# Reading an antibody interface with a bacterial MmcQ/YjbR protein

The starting design is an antibody Fv modelled against a mostly helical face of a bacterial MmcQ/YjbR family DNA-binding protein.

Target: MKYGQDPRLSQLTEICLALPEAVRCDQGQHAAFTVRKKNFAYFLNDHHGDGIVSVCAKALPGENSALIAAHPQKFYLPAYVGPRGWVGLRLDRGKIDWNEVRDLITASYLQVAPKRLAAQVEEGLG

Starting design: VH: QVQLVQSGAEVKKPGSSVKVSCKASGYTSTVYSISWVRQAPGQGLEYLGIISMFSLFTNYNEKFKGRVTITADKSTSTAYMELSSLRSEDTAVYYCARTLLRDYSSSSGSFVWGQGTMVTVSS VL: DVVMTQSPLSLPVTLGQPASISCRSSQSLVDDDGDSNLYWFQQRPGQSPRRLIYEASNLVSGVPDRFSGSGSGTDFTLKISRVEAEDVGVYYCMQYLYYPWTFGQGTKLEIK

Predicted starting complex, target first:
């Protein structure tokens, strides 16, 4: 499958770009999603030869380790950003729960975005 | 409309446990947390702990660590608080409250309280 | 734990007069964005608490504008410009910067 035609990247892009002022930046076979130049998500495809297709997002303090411990087949510690509290969610294993992906992305965005933009998103959550 | 509905009042004997439920409705995602706060009769508010409805990650007030367990069922949007080794001093109204990950919103819905559950501990 | 200290603990007020409640924290509540992480809650008799103020000074939607919050860092004030009968209840400050979240002791507002 050609990189730009991956339906997982297409679906992730739809989720990320629905958030205020989100921007996609392509990086080879990967994509970064930013708000006001701060990353809140990555689409990673075989990053550093690991054979994993995933979305990475910023977790709450201590949450990345807890997610990995509870569901090690699904979550992993991504290189470089993992020590900074990020978690990878595999998109290459079984049926993808896109509601779970949306929640992960939204939680990361809320931690990274300027307060005014985060407030817009939180008002939409109810 | 976001609502939190708690289980009914309970009367318990010292040394037993109580489990209070808190069902959230009006949400389509799990991007929020449920916190637990209690209020003894005629007293102020005291935080027990919090659970992320997304990750099920918990943080407890150390005062209650070892006696309080907070859990959730994501499929029913329900959080639970269990307090063990009950004493008469644990007689209180137990509240759940829904909180967002970061509170930047002026909306009244960003911090919503349940109706409270009276737990009476008597011999 | 961050200690939150309210004064006064009992506040009798004549209807229509102003009321002021002080809250002091044992540590600065300023976060990395420069905002003070302090809520004010109102609890009317027999009811669950409701939030009045967030970030020390921001009024929650639907709360009457006779309520206002001020202060930063460690010293905070809730003011009611003209007390009405419906304002009877207990008022709590709460810090939400550090775990565990902690509340002030409460201030009981009564009409004298």
């Amino acid at each position: 499958m050609k990189y730009g035609q991956d339906p997982r990247l297409s679906q992730l892009t739809e989720i990320c770009l629905a958030l205020p002022e989100a921007v996609r930046c392509d990086q080879g076979q990967h994509a970064a999603f930013t708000v006001r130049k701060k990353n809140f998500a990555y689409f990673l495809n075989d990053h550093h030869g690991d054979g994993i297709v995933s979305v990475c997002a910023k977790a709450l303090p201590g949450e990345n380790s807890a997610l990995i411990a509870a569901h090690p087949q699904k979550f992993y510690l991504p290189a470089y950003v993992g020590p900074r509290g990020w978690v990878g969610l595999r998109l290459d294993r079984g049926k993808i729960d896109w509601n779970e992906v949306r929640d992960l992305i939204t939680a990361s965005y809320l931690q990274v975005a300027p307060k005014r933009l985060a407030a817009q998103v939180e008002e939409g959550l109810g | 409309q976001v609502q939190l509905v708690q289980s009914g009042a309970e009367v318990k004997k010292p040394g037993s446990s109580v489990k209070v439920s808190c069902k959230a409705s009006g949400y389509t995602s799990t991007v929020y947390s449920i916190s637990w706060v209690r209020q003894a009769p005629g007293q102020g508010l005291e935080y027990l702990g919090i659970i992320s409805m997304f990750s099920l990650f918990t943080n407890y007030n150390e005062k209650f660590k070892g006696r309080v367990t907070i859990t959730a069922d994501k499929s029913t949007s329900t959080a639970y608080m269990e307090l063990s080794s009950l004493r008469s001093e644990d007689t209180a109204v137990y509240y759940c409250a829904r909180t967002l990950l970061r509170d930047y919103s002026s909306s009244s819905g960003s911090f919503v309280w349940g109706q409270g559950t009276m737990v009476t501990v008597s011999s | 734990d961050v200690v939150m200290t309210q004064s006064p603990l009992s506040l009798p007020v004549t209807l229509g007069q102003p009321a002021s409640i002080s809250c002091r924290s044992s540590q600065s509540l300023v976060d990395d964005d420069g905002d003070s992480n302090l809520y004010w809650f109102q609890q009317r008799p027999g009811q669950s608490p409701r939030r009045l103020i967030y970030e020390a000074s921001n009024l929650v939607s639907g709360v009457p504008d006779r309520f206002s919050g001020s202060g930063s860092g460690t010293d905070f004030t809730l003011k009611i410009s003209r007390v009405e009968a419906e304002d009877v209840g207990v008022y709590y400050c709460m810090q939400y910067l550090y775990y565990p979240w902690t509340f002030g002791q409460g201030t009981k507002l009564e009409i004298k």

Numbering is sequential along each chain. VH T30 and V31 sit by target D103, VH F54 rests on target D103 and L104, and VH S55 and F57 meet target E63. CDR-H3 touches the target between A107 and E122, while acidic VL residues gather around target K115.

All structures and outcomes here are computed predictions, untested in the laboratory. Each round makes one substitution in the incumbent, the best design so far.

## 1. VL Y99L

What happens when leucine replaces this CDR-L3 tyrosine?

VL Y99L is predicted to be tolerated. Neither side chain steadily touches the target, which may explain the indifference, although VH Y104 gains contact with target L110. A tie leaves the incumbent in place.

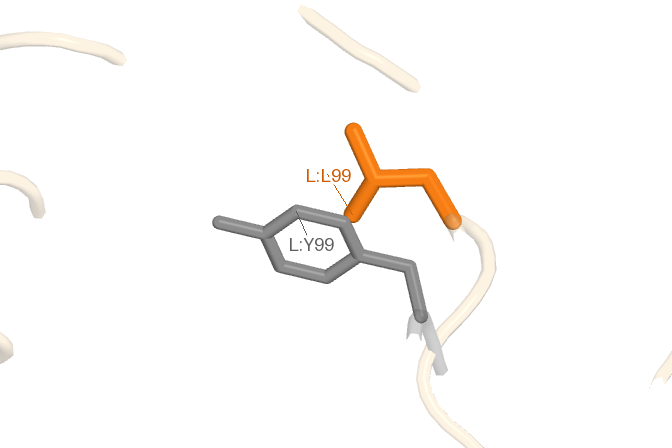
VL Y99L is shown with the old side chain gray and the new orange; target residues, otherwise blue, are too distant to appear. In every panel, a dashed line is a polar contact in that particular model; a bond that most other predictions lack is treated as absent in the text.

## 2. VH R102N

How does asparagine compare with arginine in CDR-H3?

VH R102N is predicted to be damaging. Arginine lies against target L110 and Q111 and hydrogen-bonds to their backbone, while its own backbone bonds to target E122. The shorter asparagine only grazes Q111 and E122, and VH Y104 loses target A119, suggesting a loosened loop.

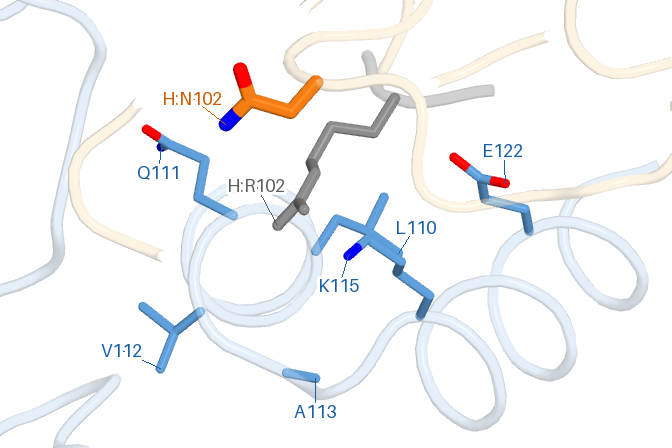
VH R102N appears with target L110, Q111 and E122.

## 3. VL D35R

What does reversing a charge in CDR-L1 do?

The prediction for VL D35R is damaging. Aspartate forms a salt bridge with target K115, whereas arginine merely brushes target A113. VH Y104 also leaves target A119. Placing a positive charge beside the lysine is the likely problem.

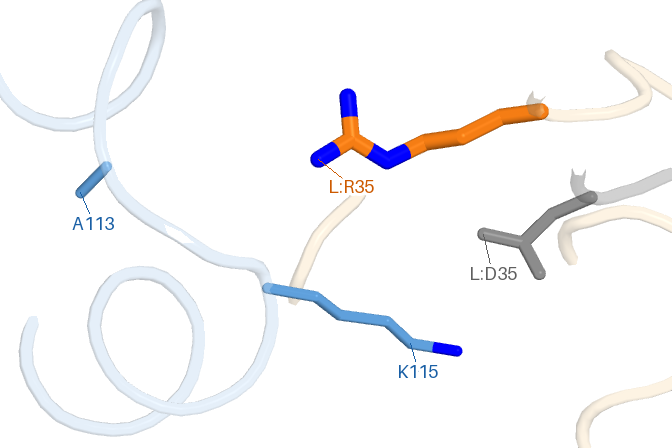
VL D35R appears with target A113 and K115.

## 4. VH R102M

Can methionine stand in for the CDR-H3 arginine?

VH R102M is predicted to be damaging. Methionine is long but cannot donate arginine's hydrogen bonds to the backbone of target L110 and Q111. No reliable pose emerges, so its own contacts are unknown.

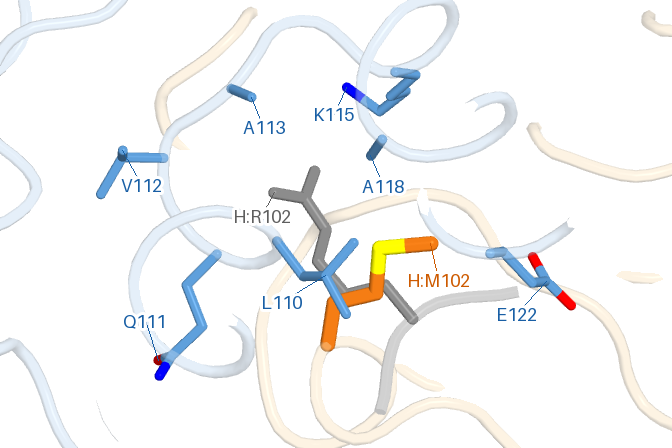
VH R102M is drawn near target L110, Q111 and E122.

## 5. VL D35S

What follows when the CDR-L1 aspartate becomes serine?

VL D35S is predicted to be tolerated, without displacing the incumbent. A hydrogen bond to target K115 replaces the salt bridge. Given the arginine result, this position seems to need a partner compatible with lysine, though not necessarily a charged one.

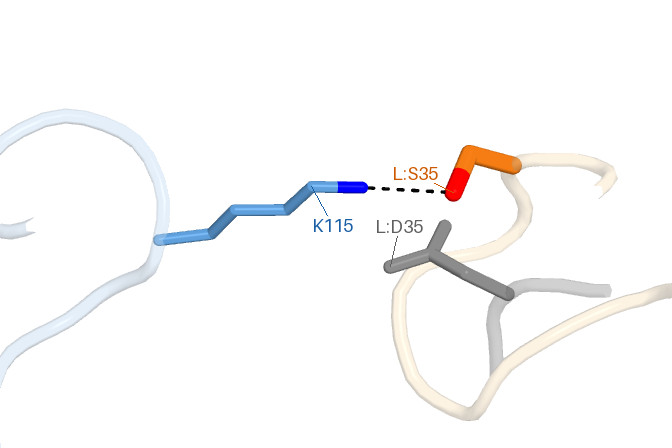
VL D35S is drawn beside target K115.

## 6. VH V31I

How does CDR-H1 respond to an extra carbon?

VH V31I is predicted to be tolerated but is not kept. Like valine, isoleucine nestles against target D103, T106, A107 and L125. VH Y27 gains target G126 and VH S29 gains L125, perhaps offsetting the lost backbone hydrogen bond from VH T30 to target D103.

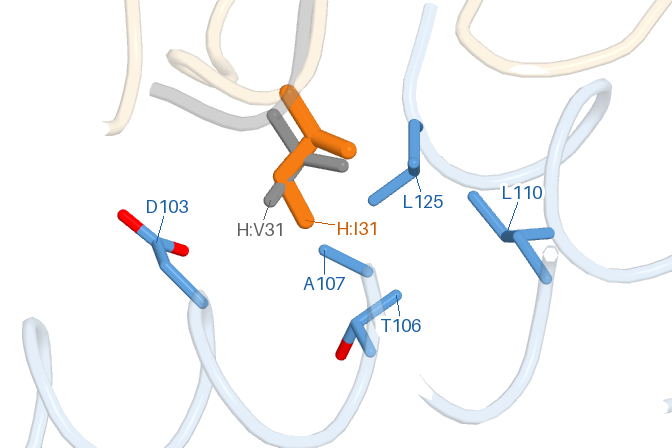
VH V31I appears among target D103, T106, A107 and L125.

## 7. VH S55N

What comes of trading a hydroxyl for an amide in CDR-H2?

VH S55N is predicted to be severely damaging. Serine hydrogen-bonds to target E63 and fits against E63 and L67. With asparagine, the complex cannot be placed confidently. Since an amide can also hydrogen-bond, size or geometry may be at fault.

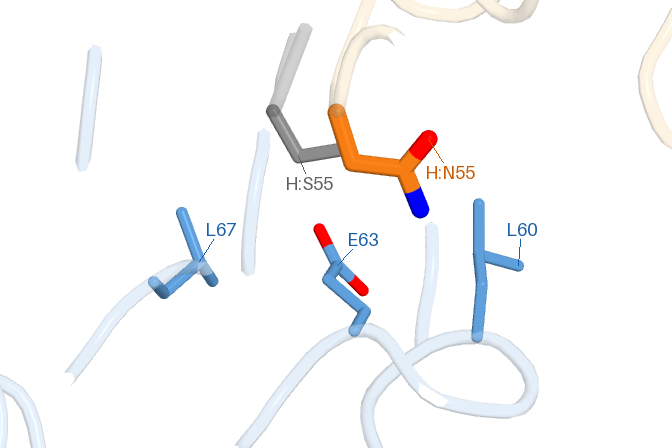
VH S55N is shown with target L60, E63 and L67.

## 8. VH S55K

How does lysine fare next to target E63?

Severe damage is predicted for VH S55K. Lysine could in principle replace serine's hydrogen bond with a salt bridge, yet no dependable pose results. Opposite charges are apparently not enough.

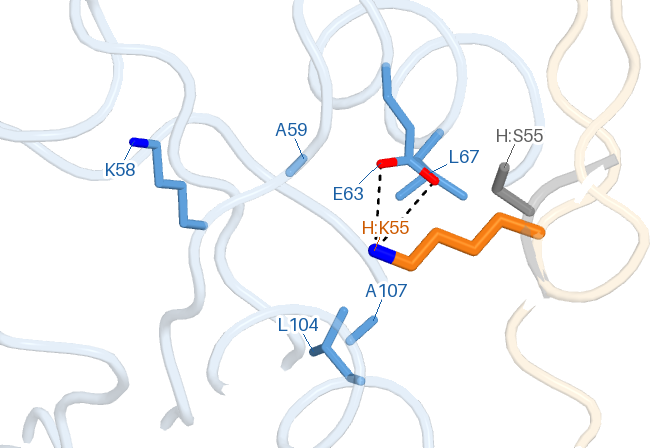
VH S55K is shown with target E63, L67 and L104.

## 9. VH S55R

What does arginine do at the same position?

VH S55R is also predicted to be severely damaging, with an uncertain pose in place of serine's fit against target E63 and L67. All three replacements are larger than serine, which suggests a tight space.

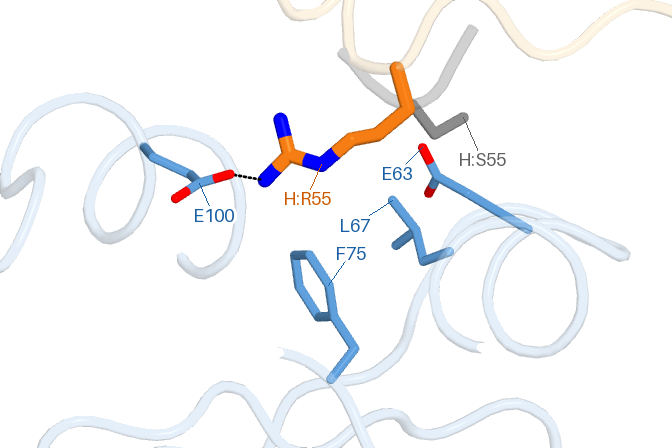
VH S55R is shown with target E63, L67, F75 and E100.

## 10. VH R98W

What is the effect of tryptophan at the base of CDR-H3?

VH R98W is predicted to be tolerated, and the incumbent stays. Arginine only skims target G126, and tryptophan finds no steady partner. VH Y27 gains G126, while VH L101 loses target A107 and VH R102 loses its hydrogen bonds to target L110 and Q111. The contacts do not explain why these losses cost so little.

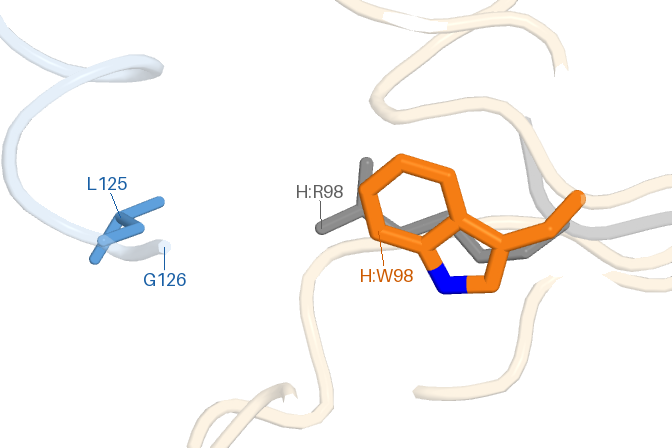
VH R98W appears near target L125 and G126.

## 11. VH V31L

How does leucine compare with the CDR-H1 valine?

The prediction is that VH V31L is tolerated, with no gain to carry forward. Leucine keeps target D103, T106 and L125 but gives up A107, and VH T30 loses its backbone bond to target D103. New contacts from VH Y27 to target G126 and VH Y104 to target E122 may compensate.

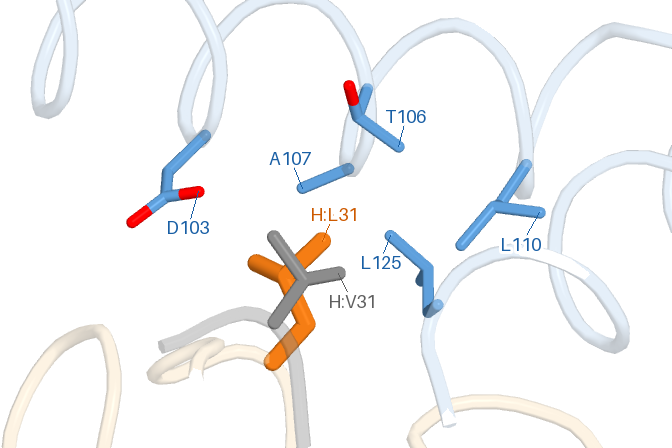
VH V31L appears among target D103, T106, A107 and L125.

## 12. VH R102T

Can threonine stand in for the CDR-H3 arginine?

VH R102T is predicted to be tolerated, though arginine stays. Threonine loses the bonds to target L110 and Q111, but still touches L110, keeps the backbone bond to target E122 and adds a side-chain bond there. Holding both L110 and E122 may matter more than charge or length.

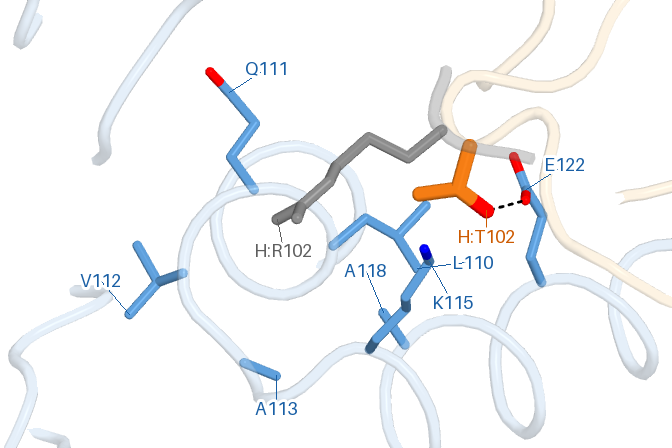
VH R102T is drawn with target L110, Q111 and E122.

## 13. VH R102G

What happens with glycine at that position?

VH R102G is predicted to be severely damaging, and no trustworthy pose remains. Glycine has no side chain to rest on target L110, and its flexibility may unsettle the backbone that meets target E122.

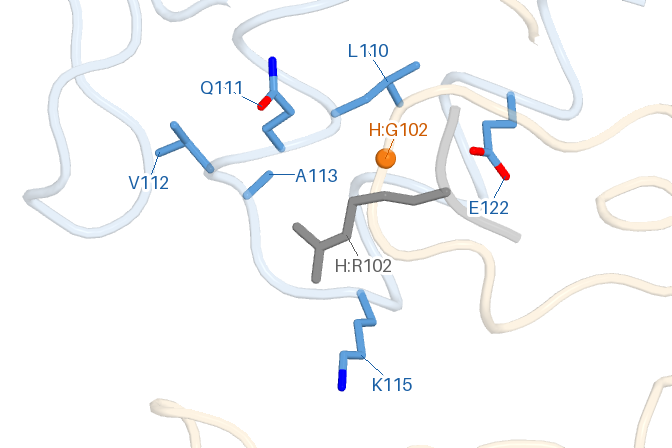
VH R102G is drawn with target L110, Q111 and E122.

## 14. VH D103G

What happens with glycine one position further along?

VH D103G is predicted to be advantageous and gives a new incumbent. The aspartate hardly reaches target E122, whereas glycine hydrogen-bonds to it through the backbone, and VH S105 now rests against it too. Removing a negative charge near the glutamate, or freeing the backbone, plausibly lets the loop settle closer.

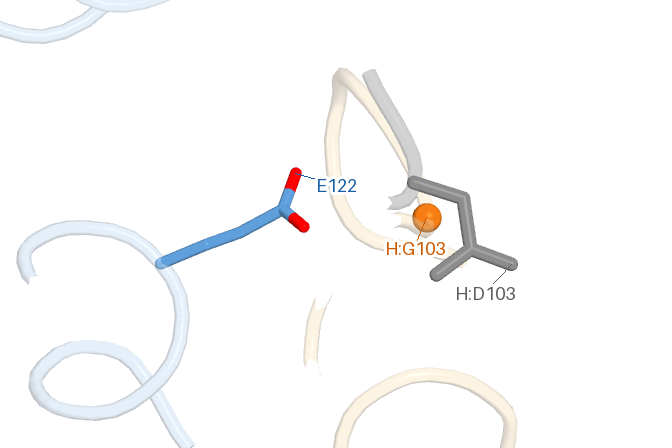
VH D103G appears beside target E122.

## 15. VH Y104W

How does a larger ring fare in CDR-H3?

Added to the incumbent carrying VH D103G, VH Y104W is predicted to be tolerated and is not retained. Tryptophan keeps tyrosine's contacts with target K115 and A119, but loses A118 and the backbone bond to target E122. Either ring seems to cover this helix adequately.

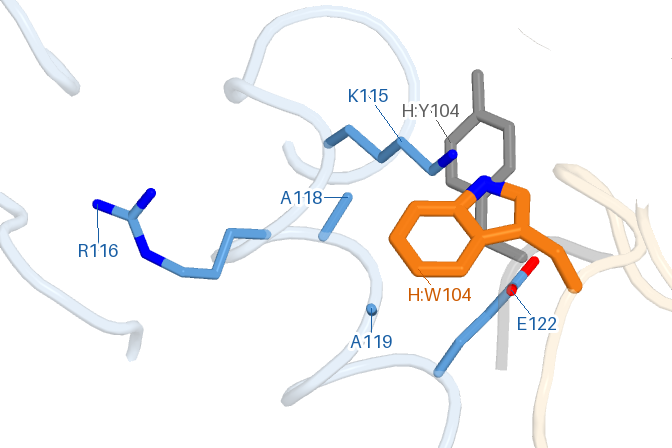
VH Y104W is shown with target K115, A118, A119 and E122.

## 16. VH F54L

What follows when leucine replaces a CDR-H2 phenylalanine?

VH F54L is predicted to be advantageous and joins VH D103G in the incumbent. Phenylalanine touches target L67, D103 and L104, while leucine keeps only target D103. The contacts do not explain the gain, though a smaller side chain may seat more easily.

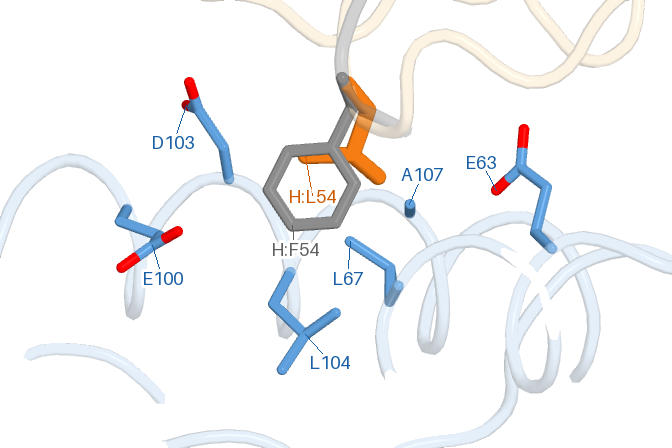
VH F54L is shown with target L67, D103 and L104.

## 17. VH F57Y

What does a hydroxyl on this CDR-H2 ring change?

VH F57Y is predicted to be tolerated, leaving the incumbent unchanged. Both rings lie on target G62, E63 and A66, so the hydroxyl seems to add little. Elsewhere, VH L101 loses contact with target L60.

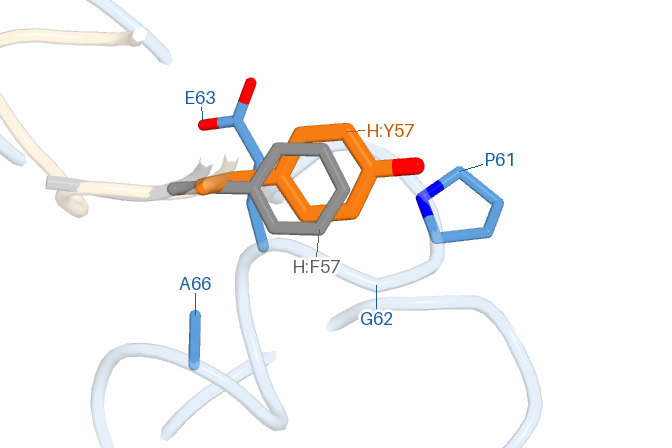
VH F57Y appears with target G62, E63 and A66.

## The resulting design

The best design carries VH D103G and VH F54L. Together they are predicted to be strongly advantageous over the start, although the modelled interface is only moderately confident.

Final design: VH: QVQLVQSGAEVKKPGSSVKVSCKASGYTSTVYSISWVRQAPGQGLEYLGIISMLSLFTNYNEKFKGRVTITADKSTSTAYMELSSLRSEDTAVYYCARTLLRGYSSSSGSFVWGQGTMVTVSS VL: DVVMTQSPLSLPVTLGQPASISCRSSQSLVDDDGDSNLYWFQQRPGQSPRRLIYEASNLVSGVPDRFSGSGSGTDFTLKISRVEAEDVGVYYCMQYLYYPWTFGQGTKLEIK

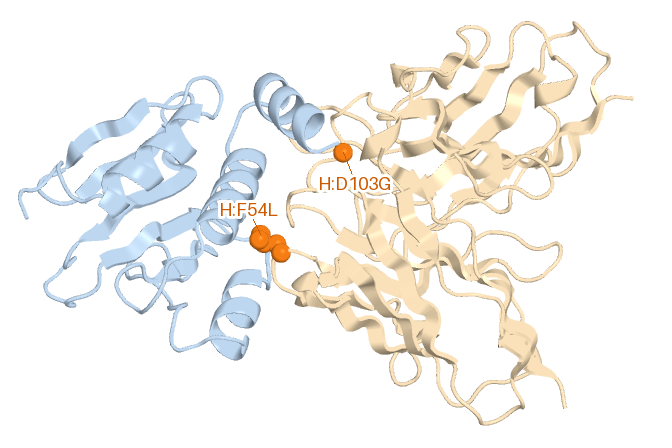
The whole final complex shows the target in pale blue and the binder in pale orange, with VH F54L and D103G as orange spheres.

## What this target wants

The predictions favor a CDR-H3 whose backbone, from VH L101 to S105, hydrogen-bonds to target E122. Glycine suits VH 103 better than aspartate. VH 102 does best with arginine or threonine, which touch target L110, and worse with asparagine, methionine or especially glycine. Tyrosine or tryptophan serves at VH 104.

In CDR-H2, they favor leucine over phenylalanine at VH 54 and accept phenylalanine or tyrosine at VH 57. VH 55 should keep its small serine against target E63, avoiding asparagine, lysine and arginine. In CDR-H1, VH T30 hydrogen-bonds to target D103, and VH 31 accepts valine, isoleucine or leucine.

Around target K115, where VL D35 and E55 form salt bridges, the predictions favor an acidic or small polar side chain at VL 35 and disfavor positively charged arginine.